# Editing a minibinder against a clostridial HEPN domain protein

The starting design is a three-helix minibinder of 67 residues. It lays its first and third helices against a largely helical patch of the target, a HEPN domain-containing protein from an unclassified Clostridium. Every structure and binding effect described here is a computational prediction, not a laboratory measurement.

Target sequence: MAGSGNNTRNPQNANDNYPAAALRHFHDAEILRDADAYENALCHYAFSVECAQKALLYWKYQLRPSAHGIDKDWTQVSSLLNAWAAIDSGLASAMPIGIMPPKLYKDHPSRRYQRCFDVTEQEMADCQAFAQSMEQVIMNMLMDGLITI

Starting binder: SERTLREVAIEVHRKVIAHEKAMGSSAESIREARRLLERAERAETDDEAFEILDRILAIVTRAKAER

Modelled complex:
């Protein structure tokens, strides 16, 4: 169990496993979306993307995102990943092109406490596609042995 | 010591600029990108810094397409 892929096994919180959480939230979001539970599906897509971005940042840069990086507008993390993709062709071919859909970061994660919120079909499709691309990055890294769960 | 997200982002953008210079992107674009990087390094807030970094990436992306 120990010995490889330690970029996601941060000793400061031994229960955290960002790649595993990214996959779990994505799969749960897919189930919720298929059941037309768009509000909760969106929440889980957002958590999946957050976890995937954290896994990448820890793997590549040993960054441990602080509260300001998680509790704020995620466009800063997306900007860093886009710049990284500009010099890494493998990442460029796997990453979503363009701006992160706003509902994946605006009001995240406090949106989960709201009485209700609207998610249009187009917004759900955009958020799902971005989350799917991030999930595929994590799956590819696991299959290539670059990270472990 | 822990580096911040902003510090790492600045370093990655520096590497992107160096890469595009090595690949032959226009000297004018590289100079503009470097000037903006200096501004991002001294920005008062993280939001300001990242707005400038996004402008750098737009310049480099355009320069890459034109070379």
């Amino acid at each position: 169990m120990a010995g490889s892929g330690n970029n996601t096994r941060n000793p400061q919180n031994a229960n955290d496993n960002y790649p595993a959480a990214a996959l779990r939230h994505f799969h749960d979001a897919e189930i919720l979306r298929d059941a037309d539970a768009y509000e909760n599906a969106l929440c889980h897509y957002a958590f999946s993307v957050e976890c995937a971005q954290k896994a990448l940042l820890y793997w590549k840069y040993q960054l441990r995102p602080s509260a300001h990086g998680i509790d704020k507008d995620w466009t800063q993390v997306s900007s860093l990943l886009n710049a990284w993709a500009a010099i890494d062709s493998g990442l460029a071919s796997a990453m979503p092109i363009g701006i992160m859909p706003p509902k994946l970061y605006k009001d995240h994660p406090s949106r989960r406490y709201q009485r209700c919120f609207d998610v249009t079909e187009q917004e759900m499709a955009d958020c799902q596609a971005f989350a799917q691309s991030m999930e595929q990055v994590i799956m590819n890294m696991l299959m290539d042995g670059l990270i472990t769960i | 010591s822990e580096r911040t997200l902003r510090e790492v982002a600045i370093e990655v953008h520096r590497k992107v600029i160096a890469h595009e210079k090595a690949m032959g992107s226009s000297a004018e674009s590289i100079r503009e990108a470097r000037r903006l990087l200096e501004r991002a390094e001294r920005a008062e807030t993280d939001d300001e810094a990242f707005e400038i970094l996004d402008r750098i990436l737009a310049i480099v992306t355009r320069a890459k397409a034109e070379r």

On helix 1, binder L5, V8, V12, H13, V16 and H19 follow a mostly nonpolar strip made of target Y61, L63, Q76, V77, L80, A83, W84 and I87. On helix 3, binder D47 and D54 hydrogen-bond to target Q76 and S79, while binder F50 rests on target Q76 and binder L57 on target N82 and A83. Binder E2 adds a salt bridge to target R64.

Each candidate is built from the baseline, the best design so far, and compared with it.

## K15E

Binder K15, on helix 1, only grazes target I87. With glutamate here, the candidate is predicted to outperform the baseline, and K15E is carried forward.

E15 settles against target I87. That contact may help, but the edit also reverses a charge, which could matter as much.

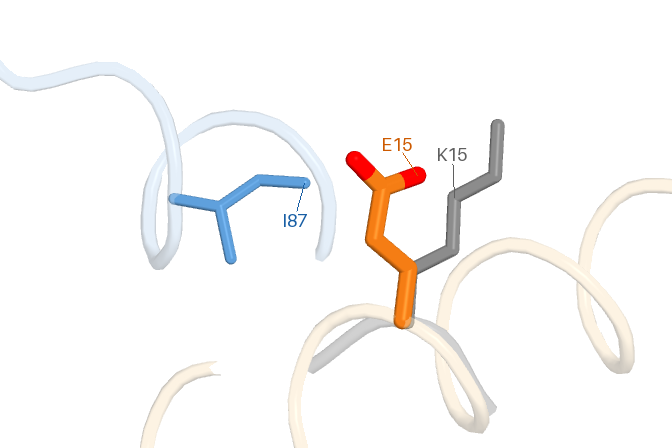
Binder K15E beside target I87, with the old side chain gray, the new one orange and target residues blue. Each close-up shows one of several predicted models, with close polar atoms joined by dashes; a bond that most other predictions lack is treated as absent in the text.

## A9I and E15Q

On helix 1, binder A9 brushes target L80 and binder E15 lies against target I87. Together, A9I and E15Q render the binder far less sticky in the model, so the baseline stays.

No reliable pose emerges. A branched isoleucine may crowd the interface, or the lost charge may matter; the pair cannot separate these explanations.

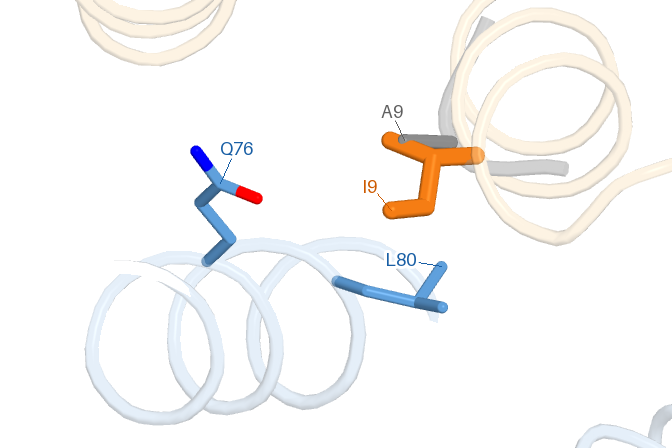
Binder A9I near target Q76 and L80, with the candidate overlaid on the earlier design's pose.

## I52L

Binder I52, on helix 3, has no lasting contact with the target. Under I52L, predicted binding is better, and the edit joins the baseline.

L52 makes no steady contact either, so the interface offers no explanation. Leucine generally suits helices better than isoleucine and may steady the binder's fold.

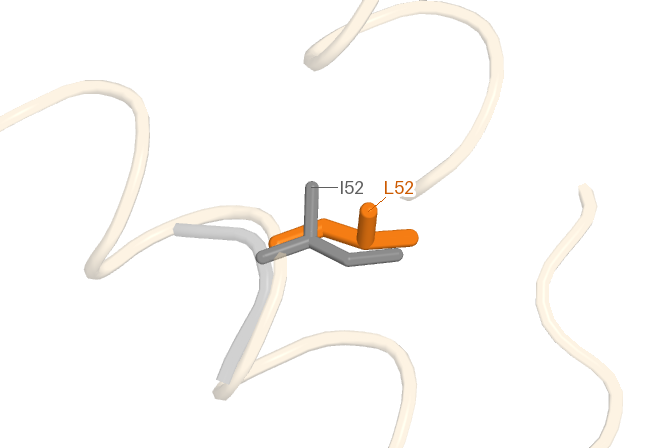
Binder I52L, with no target residue near enough to draw.

## A27P

Binder A27 sits on helix 2, away from the target. For computed binding, A27P is essentially inconsequential, and it is not kept.

P27 also stays clear of the target. Proline disrupts the middle of a helix but is often tolerated near its start, which may apply here.

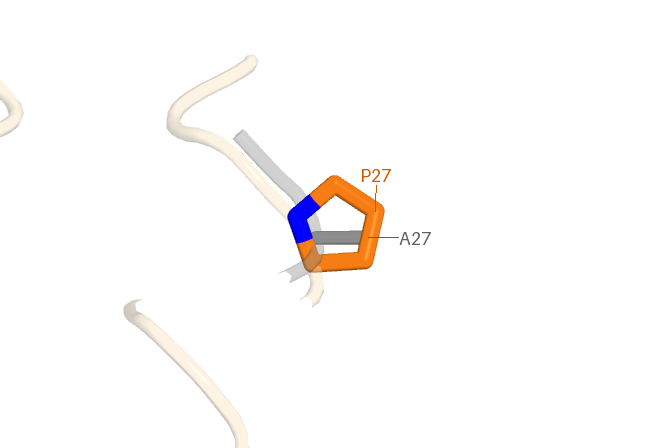
Binder A27P, with no target residue close enough to show.

## V12T

Binder V12, on helix 1, rests against target Y61, L80 and A83. When you put threonine here, predicted affinity rises, and V12T enters the baseline.

T12 still meets target L80 and A83 and now hydrogen-bonds to target Y61. Threonine has nearly the shape of valine, with a hydroxyl replacing one methyl, so it probably gains a polar partner while preserving the fit.

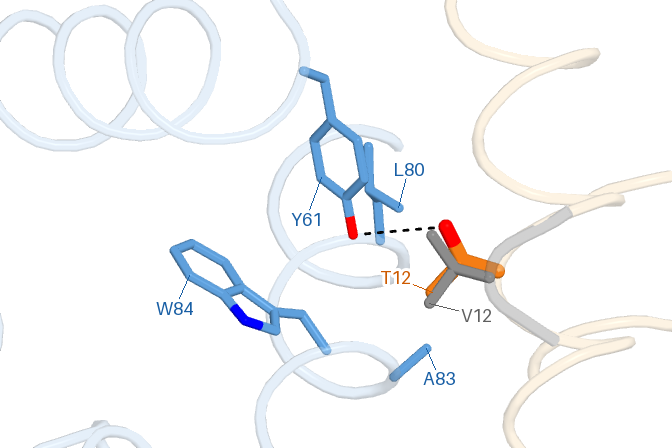
Binder V12T among target Y61, L80, A83 and W84.

## L5Y

Binder L5, at the start of helix 1, lies against target Q76 and V77. The prediction for L5Y is reduced binding, so leucine stays.

Y5 contacts target L63 instead. Binder T12 trades its hydrogen bond to target Y61 for simple packing, and binder D54 loses its bond to target S79. The ring likely fits poorly in leucine's space and shifts both helices.

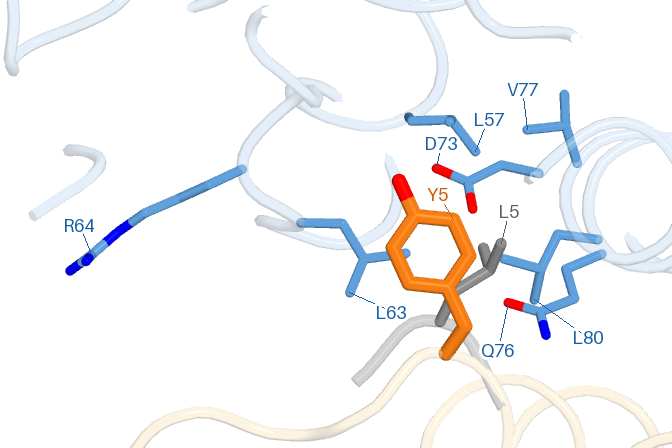
Binder L5Y with nearby target residues including L63, Q76, V77 and L80.

## A27P

Binder A27 still makes no steady target contact. With proline there, the candidate is predicted to perform like the baseline, which is retained.

P27 again adds nothing at the interface.

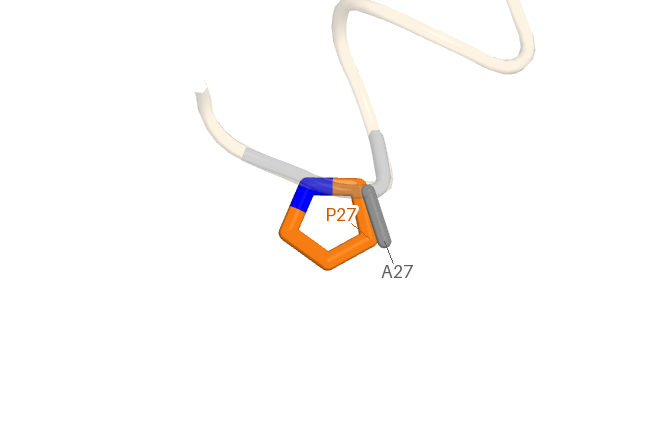
Binder A27P, too far from the target for any target residue to appear.

## D46Q and V60A

On helix 3, binder D46 barely reaches target Q76, and binder V60 has no steady target contact. D46Q and V60A together make the modelled binder stickier, and both are carried forward.

Q46 lies against target G69 and Q76, hydrogen-bonding to the backbone of the first and also to the second. A60 remains out of contact. The binder's N-terminus engages the target loop too: binder E2 bonds to the backbone of target R64 and meets target A67, while binder T4 meets target H68. In exchange, binder L5 leaves target Q76, and binder V16 and K64 leave target A86.

Glutamine is longer than aspartate and can donate hydrogen bonds, making it a plausible contributor, though neither edit is tested alone.

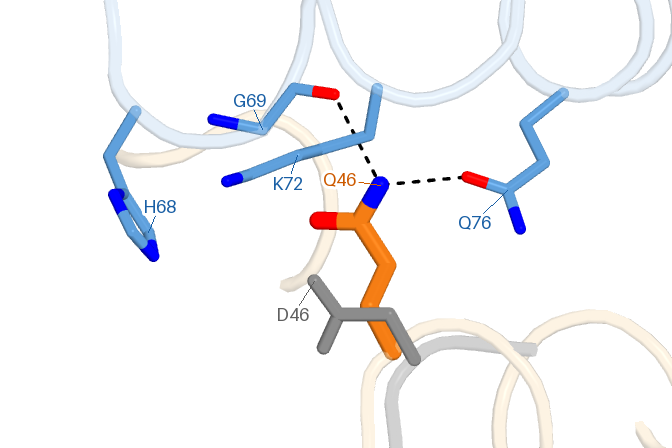
Binder D46Q near target H68, G69, K72 and Q76.

## A27P

In the new baseline, binder A27 remains away from the target. Under A27P, predicted binding is about the same, and alanine stays.

P27 has no steady contact. Binder T12 picks up target W84 while binder V8 lets go of target L80, with no evident net effect.

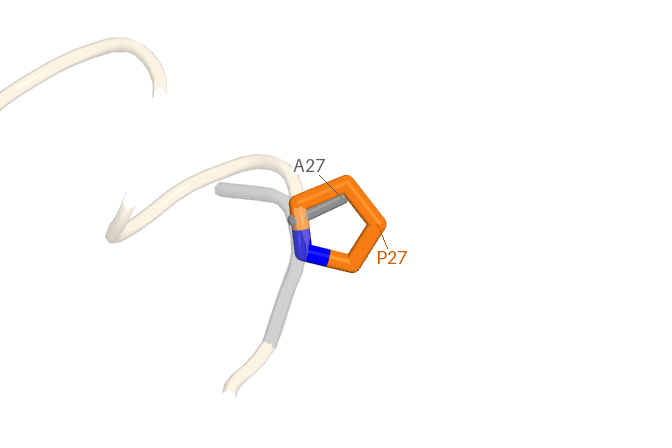
Binder A27P, with no target residue within drawing range.

## L5E

Binder L5 now nestles against target G69, I70 and V77, and its backbone hydrogen-bonds to that of target H68. For predicted binding, L5E is very harmful, and it is dropped.

E5 touches only target L63. Binder E2 loses its backbone bond to target R64 and its contact with target A67, and binder T4 leaves target H68. Burying a carboxylate beside isoleucine and valine is costly, which probably drives this end out of place.

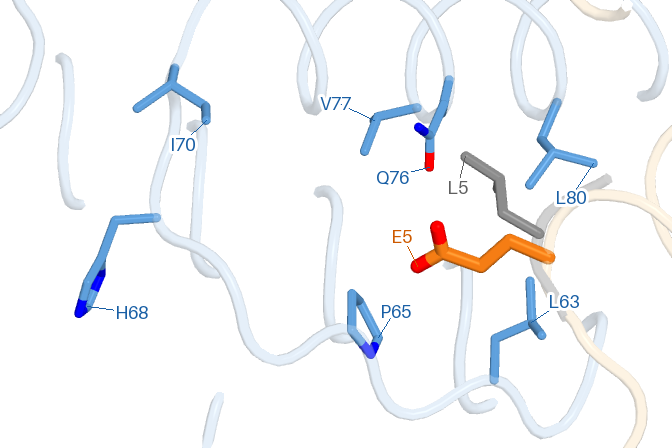
Binder L5E amid target L63, H68, I70, V77 and their neighbors.

## T4S

Binder T4, in the N-terminal loop, leans on target H68. When you put serine here, computed affinity holds, and the baseline is unchanged.

S4 keeps that contact, and binder E2 gains one with target L63. Threonine's methyl group appears dispensable.

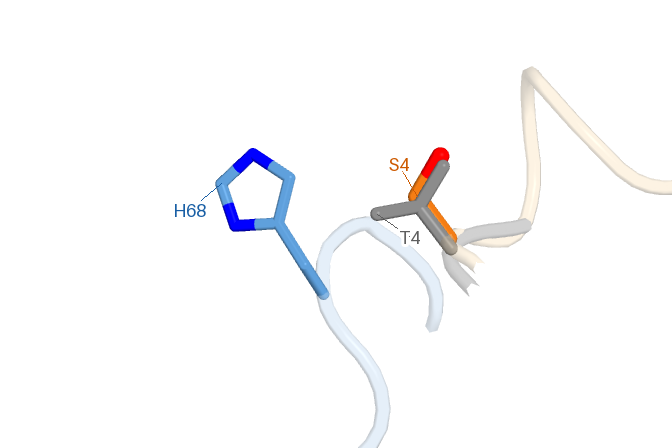
Binder T4S beside target H68.

## F50Y

Binder F50, on helix 3, covers target Q76 and S79. The prediction for F50Y is sharply reduced binding, so phenylalanine stays.

Y50 keeps target Q76 but loses target S79, and binder E2 and T4 lose contacts along the target loop. The added hydroxyl may lack room or a bonding partner, tilting the binder enough to disturb its N-terminus.

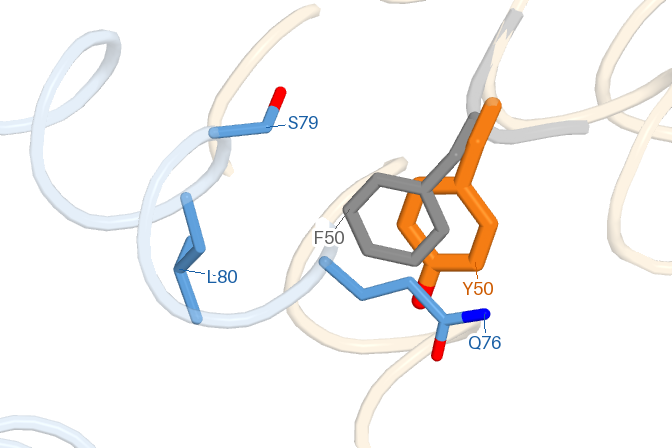
Binder F50Y near target Q76, S79 and L80.

## L5T

Binder L5 sits against target G69, I70 and V77, with its backbone bonded to target H68. With threonine here, the candidate is predicted to underperform the baseline badly and is set aside.

T5 reaches only target L63, and binder E2 and R3 lose their bonds to the target backbone. Since a large ring, an acid and a small polar residue all fare worse, this site likely needs both leucine's shape and its nonpolar surface.

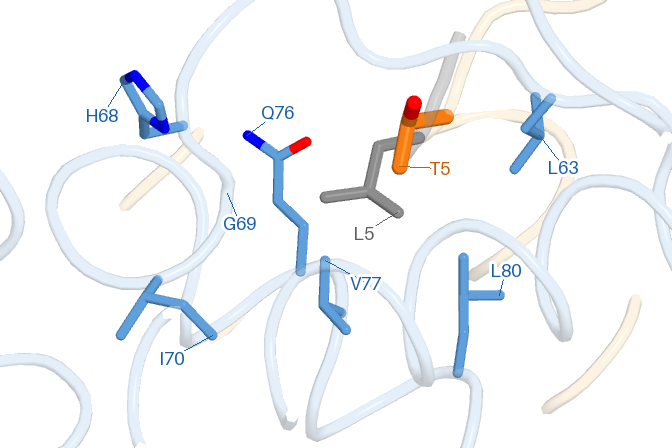
Binder L5T with target residues including L63, H68, G69, I70 and V77.

## D54N

Binder D54, on helix 3, hydrogen-bonds to target S79. D54N renders the modelled binder no more or less sticky, and it is not adopted.

N54 keeps the bond. A serine hydroxyl can pair with either side chain, so the charge seems unnecessary.

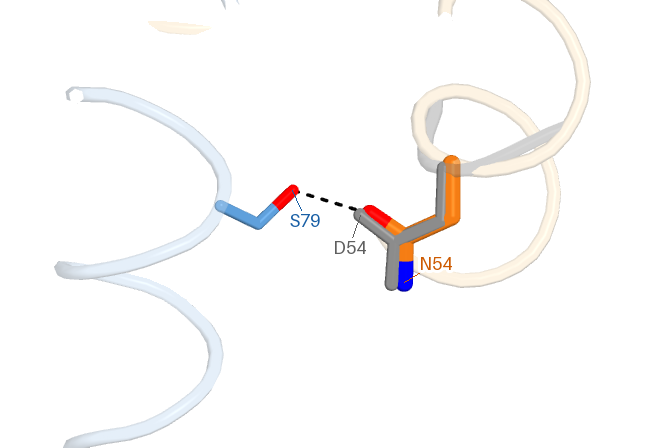
Binder D54N beside target S79.

## E2I and L5E

Binder E2 touches target R64 and A67 and bonds to the R64 backbone, while binder L5 engages target H68, G69, I70 and V77. Under E2I with L5E, predicted binding is far worse, and neither is kept.

I2 has no steady contact, E5 meets only target L63, and binder R3 and T12 lose their bonds to target Y61. L5E alone already causes a large predicted loss, so the role of E2I is unresolved.

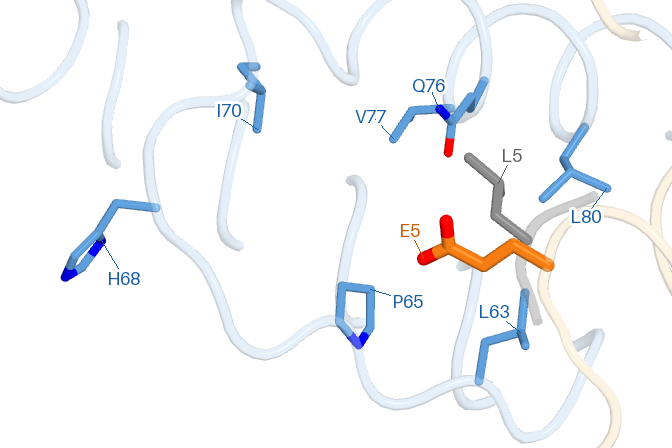
Binder L5E near target L63, P65, H68, I70 and V77.

## E15D

In the current baseline, binder E15 only skims target I87. For computed binding, E15D makes little difference, and glutamate stays.

D15 skims the same residue, with minor contact changes elsewhere. Either acid seems to serve, suggesting that charge matters more than reach here.

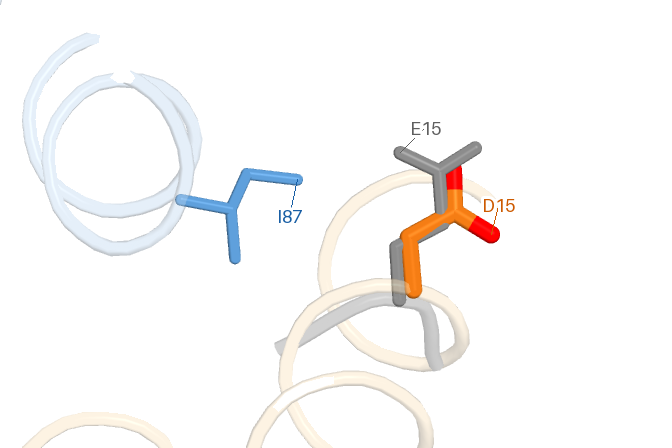
Binder E15D beside target I87.

## E15K and Q46D

Binder E15 lightly touches target I87, and binder Q46 hydrogen-bonds to target G69 and Q76. When you restore the starting residues with E15K and Q46D, predicted affinity falls, so the baseline stands.

K15 rests on target I87, so that contact alone does not ensure an advantage. D46 gives up both hydrogen bonds, and binder E2 and T4 lose loop contacts. This fits the idea that Q46 helps seat the N-terminus, but either reversal could contribute.

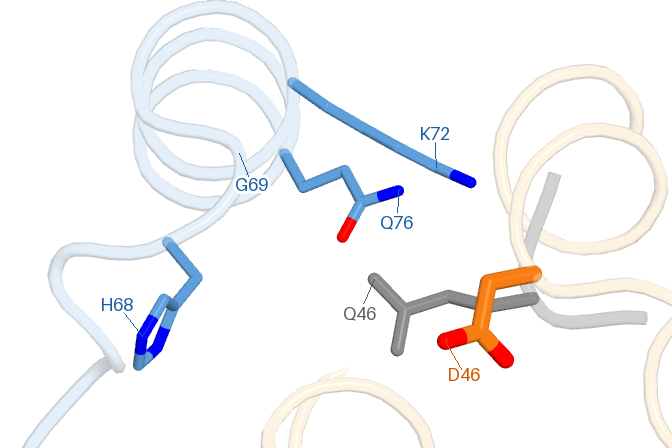
Binder Q46D near target H68, G69, K72 and Q76.

## What this target wants from a binder

The best design carries V12T, K15E, D46Q, I52L and V60A. It is predicted to bind far better than the start, with a confidently modelled interface.

Final binder: SERTLREVAIETHREVIAHEKAMGSSAESIREARRLLERAERAETQDEAFELLDRILAIATRAKAER

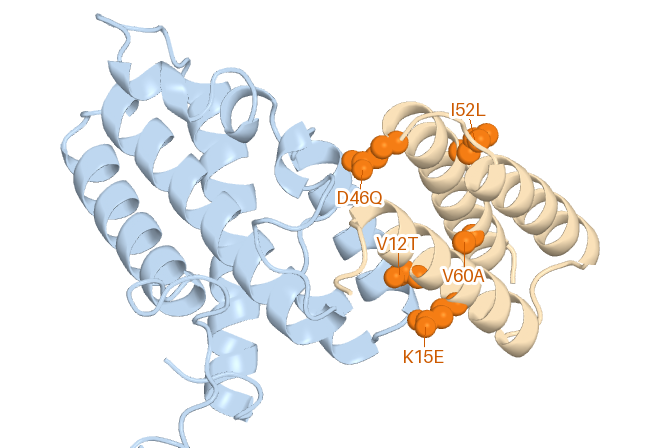
The final complex, with the target pale blue, the binder pale orange and side chains that differ from the start as orange spheres.

Along helix 1, the predictions favor leucine at binder position 5, against target I70 and V77, and threonine at position 12, which both packs and bonds to target Y61. Binder V8, H13, V16 and H19 complete this face, though none is varied. Either acid suits position 15. At the N-terminus, binder E2 and R3 bond to the target backbone, and position 4 accepts threonine or serine.

Along helix 3, the predictions favor phenylalanine at binder position 50 and a hydrogen-bond partner for target S79, aspartate or asparagine, at position 54. Binder Q46 bridges target G69 and Q76, although its predicted benefit is shown only together with A60. Binder D47 and L57 supply further, untested contacts. Away from the interface, leucine is favored at position 52, while proline at 27 is neutral.

The predictions argue against aromatic, acidic or small polar replacements at binder position 5, against tyrosine at position 50, and against combining A9I with E15Q.